Interviewer: The target is a Terriglobus protein of the family known as sensors of blue light using FAD, and the binder is a nanobody.

Target sequence: MEYRLIYCSRNRIEGSEQQIAEEIEKILISSRRNNEQHNITGALLFNGLAFAQVLEGPRAAVEAIYATICEDNRNSHNVLLETGDIAKRDFARWSMAYSGPDSNGHLYEHLKLADVETDGAGVAKRVLDLLKSVVHAHV

Starting nanobody: QVQLVESGGGLVQAGGSLRLSCAASGSPVSDYFIGWYRQAPGKQRELVAAISRRGSLIYADSVKGRFTLSRDNAKNTVYLQMNSLKPEDTAVYYCNVVGNPDYWGQGTQVTVSS

In silico complex, binder last:
């Protein structure tokens, strides 16, 4: 049984753009190694102000990772956009694909926290579509 | 830096019970998100249950209603109470910090006979 979880949150990593990028790289290295061990796949979008992420895999493993994210001081205001059983993974080839501010130009500016509070379902669809575009664009 | 040691495994008949202990040293166990994992021969290691630093509980669907995770901060230990054991629960059980890819202990063997 495959499980999918999508969330967004506010960035709380402080520092220069370079310091933030270095902290993101540490997160990615650790997440990729952990995800490989626990059959988790997914993608992370970061636009400088906010995170959006999809995680796919065994339900308990995905829920445990999300709980660590919710308790992590590097982000806040976590909003769960989608959870549920899925027949097939969309991100199966990536332990964690990544799109950051340098690589996502204007196309990824659609992720806004205000929209999440007023149109959660619409934001979830846009976030999923953006995350899919990250992994489909240059496979 | 926390060190975690698993204990409490053994041989038990189906329907029986065991309690596993994850004893922490070097740091308070409540500073860590602790998970119990299991690995049967030829299978990938899977999360069974986890307790967050704030006390939130997570269980795999296969063990819900049968296994109970608790934390005793005075003893610096996380317990996994396993009831209504099935042969499918046979595995080596490990405790670890959730999200830590780099350290796995020796584990404790649980064998459930039919």
């Amino acid at each position: 049984m495959e499980y999918r979880l999508i969330y967004c949150s506010r960035n709380r990593i402080e520092g220069s753009e370079q310091q933030i990028a270095e902290e993101i790289e540490k997160i990615l290295i650790s997440s990729r190694r952990n995800n490989e061990q626990h059959n988790i796949t997914g993608a992370l979008l970061f636009n400088g102000l906010a995170f959006a992420q999809v995680l796919e895999g065994p339900r308990a493993a995905v829920e445990a990772i999300y709980a660590t994210i919710c308790e992590d001081n590097r982000n806040s205001h976590n909003v769960l956009l989608e959870t549920g059983d899925i027949a097939k993974r969309d991100f199966a080839r990536w332990s964690m694909a990544y799109s950051g501010p340098d690589s996502n130009g204007h196309l990824y500016e659609h992720l806004k926290l205000a929209d999440v509070e007023t149109d959660g379902a619409g934001v979830a669809k846009r976030v999923l579509d953006l995350l899919k575009s990250v992994v489909h664009a240059h496979v | 830096q926390v060190q975690l040691v698993e204990s409490g495994g053994g041989l038990v008949q189906a329907g029986g019970s065991l309690r596993l202990s994850c004893a922490a040293s070097g740091s308070p166990v409540s500073d860590y998100f602790i998970g119990w994992y299991r690995q049967a021969p030829g299978k990938q290691r899977e999360l069974v249950a986890a307790i967050s630093r704030r006390g939130s509980l997570i269980y795999a669907d296969s063990v819900k209603g049968r296994f109970t995770l608790s934390r005793d901060n005075a003893k610096n230990t996380v317990y996994l109470q396993m009831n209504s054991l099935k042969p499918e629960d046979t595995a080596v059980y490990y405790c670890n910090v959730v999200g830590n890819p780099d350290y796995w202990g020796q584990g404790t063997q649980v064998t459930v006979s039919s």

How does the starting design sit?

Designer: It lies across a mostly helical surface. Its CDR2 residues Ser52 and Arg53 hydrogen-bond to target Glu71, while its Phe33, Leu47, Ile58 and Val98 cover target Ala60, Glu63, Ala64, Ala67 and Thr68. Its Tyr37, Pro101 and Trp104 meet target Arg33, Gln37 and His38. Salt bridges join binder Asp61 to target Arg59 and binder Asp102 to target Arg33. Numbering is sequential along each chain, with no antibody scheme applied. Every structure and outcome here is computed rather than measured.

Interviewer: With tyrosine 59 to lysine in CDR2, would you call the nanobody a stronger or weaker binder?

Designer: Weaker, by prediction. Either residue only grazes target Ala60, but binder Phe33 loses contact with target Ala64. Lysine may be unwelcome near target Arg59, though the contacts don't establish that.

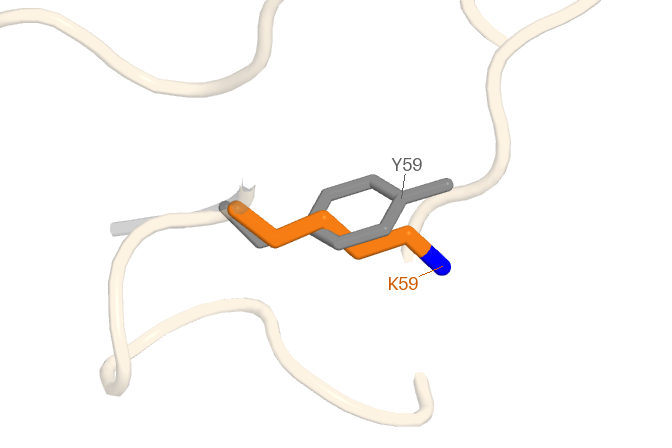
Tyrosine 59 to lysine, with the old side chain gray and the new one orange; target residues, blue in these close-ups, are too distant to be drawn here. Each close-up shows one of several predicted models, with close polar atoms joined by dashes; the discussion ignores those that don't recur across predictions.

Interviewer: What does tyrosine in CDR1, from phenylalanine 33 to tyrosine, do to complex formation?

Designer: It is predicted to be disfavoured. The ring keeps target Ala67 and Thr68 but leaves Ala64, and binder Ser52 and Arg53 lose hydrogen bonds to target Glu71. The added hydroxyl probably crowds this spot and displaces CDR2.

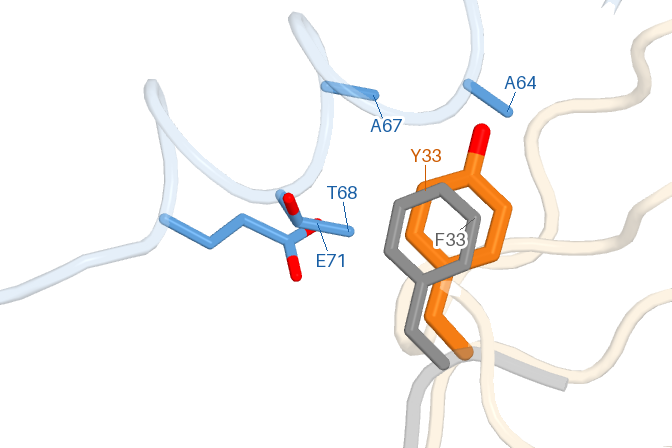
Phenylalanine 33 to tyrosine, with target Ala64, Ala67, Thr68 and Glu71.

Interviewer: Is binding lost with proline 101 to tryptophan in CDR3?

Designer: Yes, predicted binding declines. Tryptophan lies against target Arg33 and Gln37, but proline's backbone hydrogen bond to Gln37 goes, as does the one from binder Trp104. Replacing a compact, rigid residue may unsettle the loop.

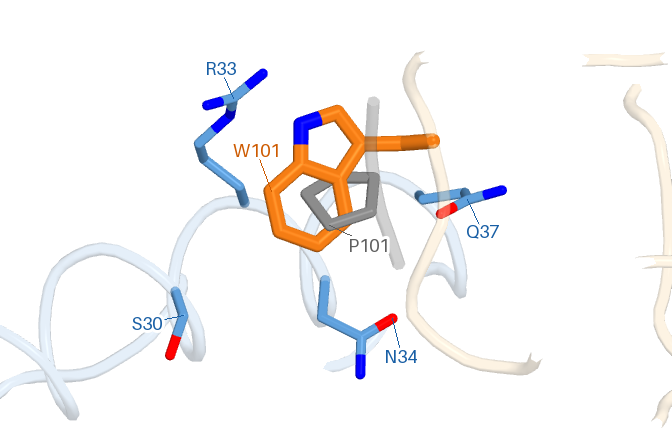
Proline 101 to tryptophan, with target Arg33, Asn34 and Gln37.

Interviewer: Would you expect arginine 54 to lysine plus tyrosine 59 to histidine, both in CDR2, to destabilise the complex?

Designer: No, predicted stability stays about the same. Binder Lys54 only brushes target Glu71, where arginine packed, while binder His59 gains a backbone hydrogen bond to target Arg59. These may offset each other. The starting design remains the incumbent, our best so far.

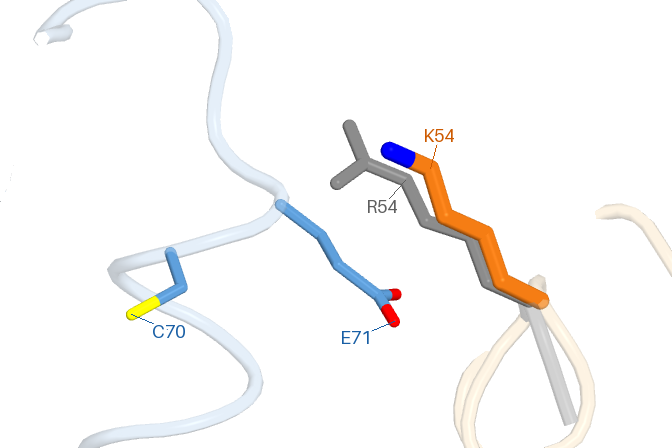
Arginine 54 to lysine, with target Cys70 and Glu71.

Interviewer: If the incumbent acquires serine 56 to leucine in CDR2, which way does binding move?

Designer: Upward, the prediction says, so this mutant becomes the incumbent. Serine has no lasting target contact, whereas leucine just reaches target Ala67, and binder Tyr59 gains a backbone hydrogen bond to target Arg59. A nonpolar side chain plausibly suits that alanine, though so light a touch explains little.

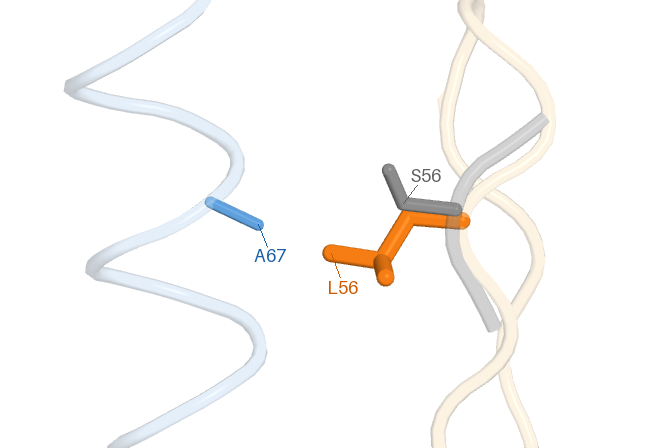
Serine 56 to leucine, with target Ala67.

Interviewer: Does arginine 54 to lysine alone make a stronger or weaker binder?

Designer: Neither; it is predicted to be comparable, and is left out. Both positive side chains rest against target Glu71, so they seem interchangeable here.

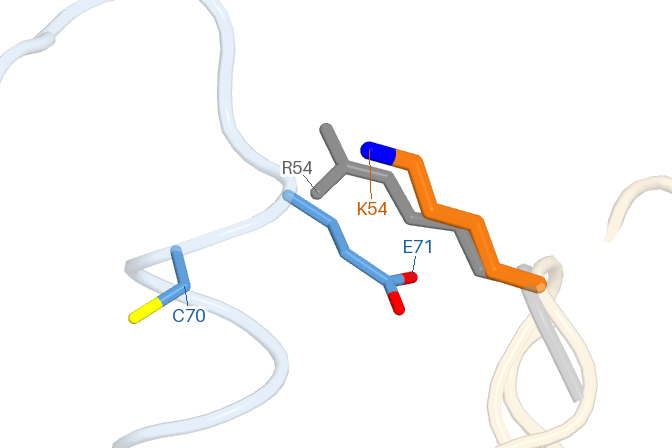
Arginine 54 to lysine, with target Cys70 and Glu71.

Interviewer: Predict how phenylalanine 33 to valine affects complex formation.

Designer: It should be favoured, on the computed result, and this is the new incumbent. Valine keeps only target Thr68, giving up Ala64 and Ala67, but binder Val98 gains packing against target Ile65 and Thr68. Since the larger tyrosine fares worse, I infer that less bulk lets CDR3 settle against the helix.

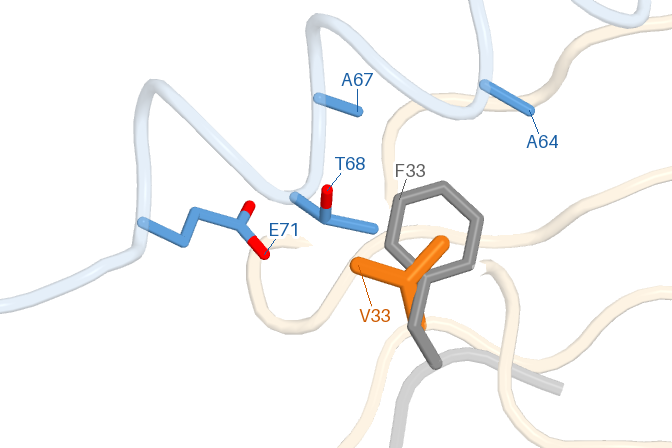
Phenylalanine 33 to valine, with target Ala64, Ala67, Thr68 and Glu71.

Interviewer: Does asparagine 100 to phenylalanine in CDR3 cost binding?

Designer: Yes, predicted binding falls. Asparagine skims target Asn34, while phenylalanine reaches target Ser30. Binder Pro101 loses its packing against target Arg33 and Asn34, and binder Tyr59 loses its backbone hydrogen bond. The ring seems to gain its contact at other residues' expense.

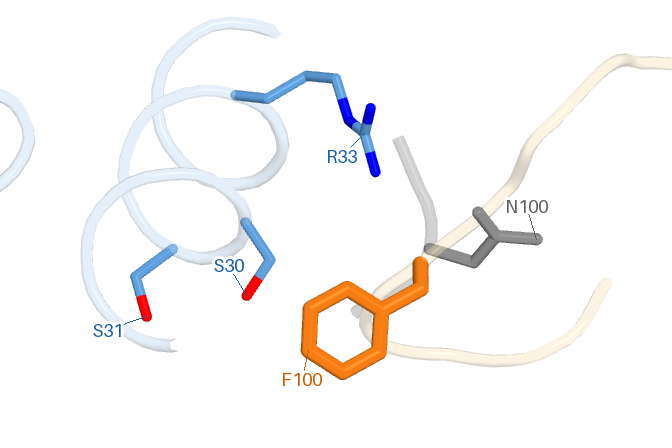
Asparagine 100 to phenylalanine, with target Ser30, Ser31 and Arg33.

Interviewer: Would arginine 53 to glutamate in CDR2 destabilise the complex?

Designer: Yes, the modelled complex is likely destabilised. Arginine's hydrogen bonds with target Glu71 disappear, and two negative side chains now sit close together. Repulsion is the probable cause.

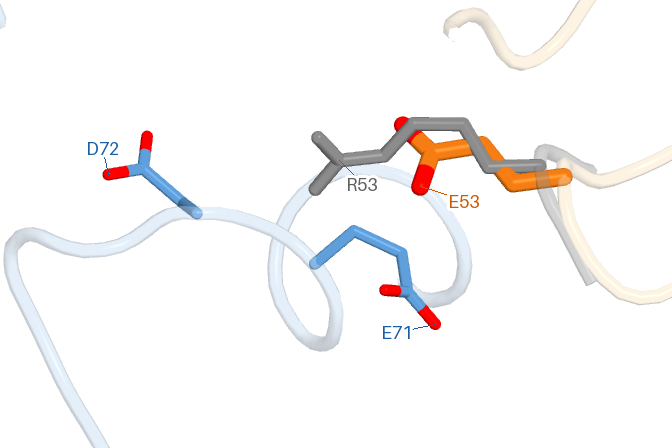
Arginine 53 to glutamate, with target Glu71 and Asp72.

Interviewer: Suppose the incumbent takes valine 33 to phenylalanine along with glycine 99 to aspartate in CDR3. Where does binding go?

Designer: Probably nowhere; the prediction is flat, so neither is kept. Phenylalanine regains target Ala64 and Ala67. Glycine only skims target Asn34 and Ile65, whereas aspartate makes a backbone hydrogen bond to Asn34 and packs against target Thr68. Aspartate might offset the cost of restoring the ring, but it is not isolated here.

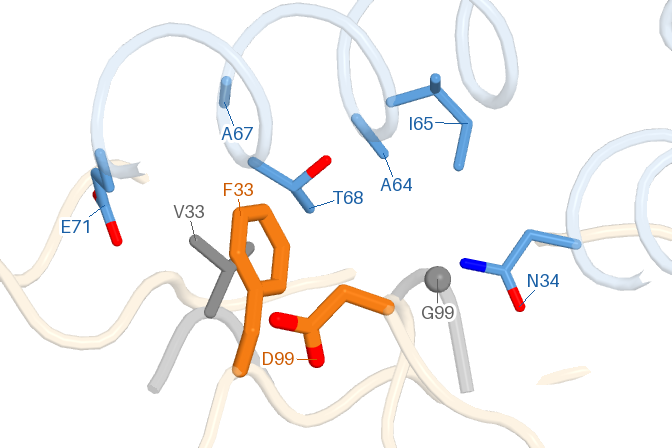
Valine 33 to phenylalanine and glycine 99 to aspartate, with target Asn34, Ala64, Ala67 and Thr68.

Interviewer: Stronger or weaker with alanine 50 to leucine in CDR2?

Designer: Far weaker, as predicted. Alanine lightly touches target Ala64, but leucine finds no stable contact and the whole nanobody shifts. Framework Gln44 loses the incumbent's contacts with target Glu36 and Gln37. There is probably no room for leucine in the original arrangement.

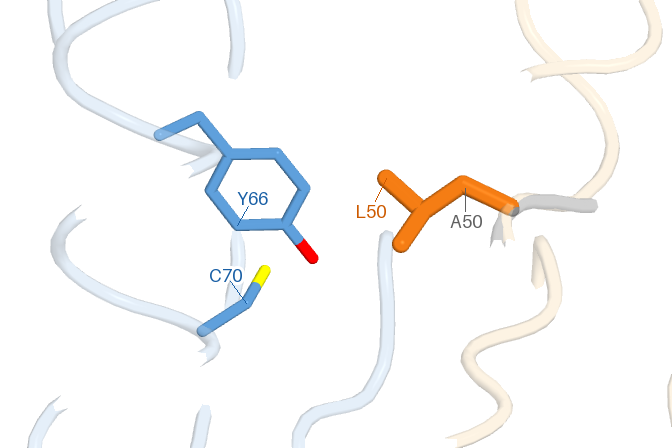
Alanine 50 to leucine, with the old binder laid onto the new pose and target Tyr66 and Cys70 drawn.

Interviewer: What is the outlook for complex formation with arginine 53 to leucine?

Designer: It is predicted to be essentially unaffected, so arginine stays. Leucine loses the hydrogen bonds to target Glu71 but still lies against it, and binder Val98 gains a backbone hydrogen bond to target Thr68. Positive charge appears dispensable here, which suggests that glutamate's trouble is its negative charge.

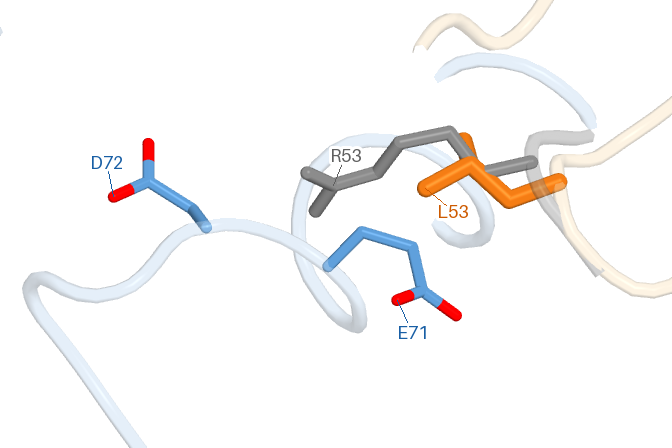
Arginine 53 to leucine, with target Glu71 and Asp72.

Interviewer: Is binding lost with arginine 53 to lysine?

Designer: No, it is predicted to be preserved, and the incumbent stands. Lysine keeps both the charge and arginine's hydrogen bonds and packing with target Glu71.

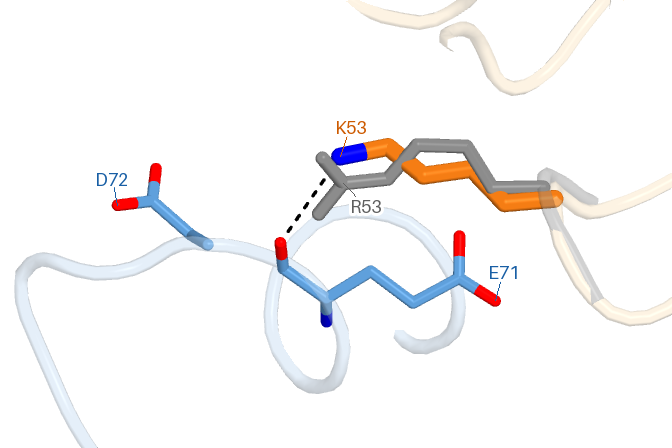
Arginine 53 to lysine, with target Glu71 and Asp72.

Interviewer: Would you expect aspartate 102 to glutamate in CDR3 to make the complex less stable?

Designer: No, computed stability is much the same, so aspartate stays. Either acid forms the salt bridge to target Arg33, whose flexible side chain presumably accommodates the extra length.

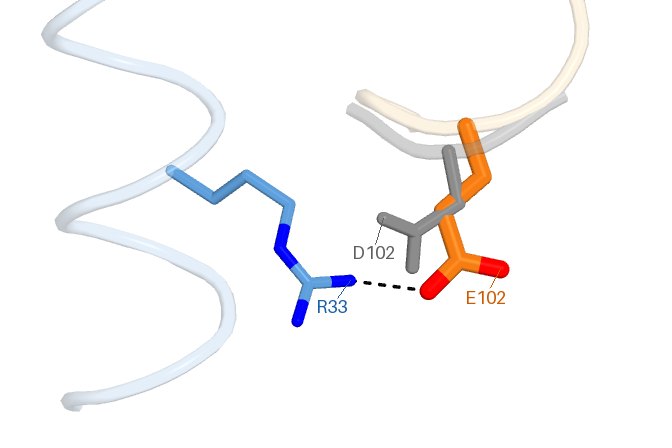
Aspartate 102 to glutamate, with target Arg33.

Interviewer: Which way would glycine 99 to arginine move binding?

Designer: It stays level in the prediction, and is not adopted. Arginine goes well beyond glycine's light contacts, hydrogen-bonding to target Ser31 and packing against Asn34, Ile65 and Thr68. However, binder Gln44 loses its hold on target Glu36 and Gln37, which may cancel the gain.

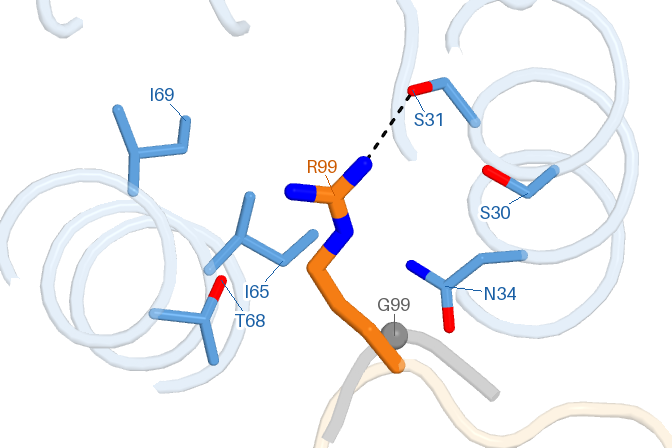
Glycine 99 to arginine, with target Ser31, Asn34, Ile65 and Thr68.

Interviewer: Would you call the arginine 54 to threonine mutant stronger or weaker?

Designer: Neither; predicted binding is similar, so the incumbent is unchanged. Arginine now only grazes target Glu71, and threonine does likewise. Length and charge seem to matter little here.

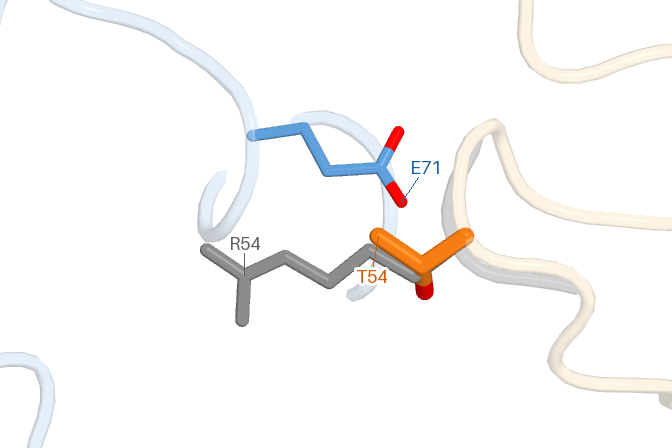
Arginine 54 to threonine, with target Glu71.

Interviewer: Predict the effect of arginine 54 to serine with glycine 99 to glutamate on complex formation.

Designer: It is predicted to be favoured, and both mutations are kept. Binder Ser54 turns a glancing contact into a backbone hydrogen bond to target Glu71. Binder Glu99, like aspartate earlier, makes a backbone hydrogen bond to target Asn34 and packs against Thr68. Binder Tyr37 and Pro101 gain contacts with target His38, although binder Gln44 loses its contacts. Neither mutation appears alone, so the credit cannot be divided.

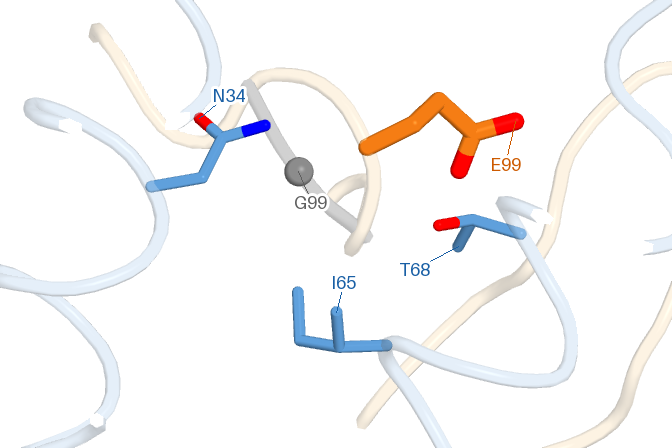
Glycine 99 to glutamate, with target Asn34, Ile65 and Thr68.

Interviewer: Which design comes out best overall?

Designer: That one, carrying serine 56 to leucine, phenylalanine 33 to valine, arginine 54 to serine and glycine 99 to glutamate. It is predicted to bind far better than the start, with a confidently modelled interface.

Final nanobody: QVQLVESGGGLVQAGGSLRLSCAASGSPVSDYVIGWYRQAPGKQRELVAAISRSGLLIYADSVKGRFTLSRDNAKNTVYLQMNSLKPEDTAVYYCNVVENPDYWGQGTQVTVSS

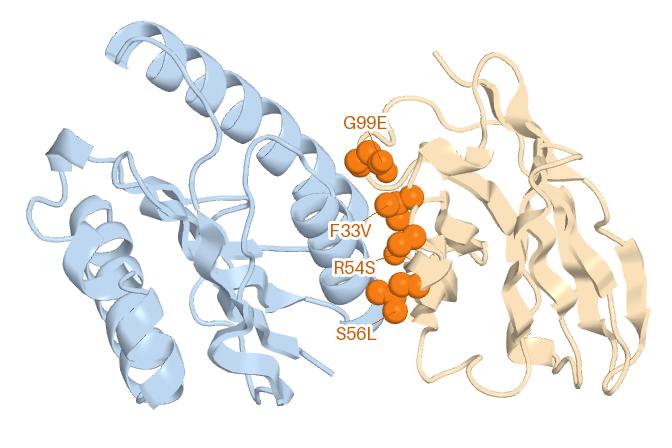
The whole final complex, with the target pale blue, the binder pale orange and side chains that differ from the start as orange spheres.

Interviewer: What does this target want from a binder?

Designer: The predictions favour a close, uncrowded nonpolar fit over target Ala60 through Thr68. On the binder, that means valine at 33, alanine at 50 and leucine at 56, alongside the untested Leu47, Ile58 and Val98.

Polar contacts surround that core. Target Glu71 takes hydrogen bonds from binder Ser52, Arg53 and Ser54, though lysine or leucine also serves at 53. Target Arg33 pairs with either acid at binder 102, and target Arg59 with binder Asp61. Binder Glu99, favoured together with Ser54, reaches target Asn34, while binder Tyr37, Pro101 and Trp104 hold target Gln37 and His38.

On the binder, the predictions argue against glutamate at 53, lysine at 59, tyrosine at 33, large aromatic rings at 100 and 101, and above all leucine's bulk at 50.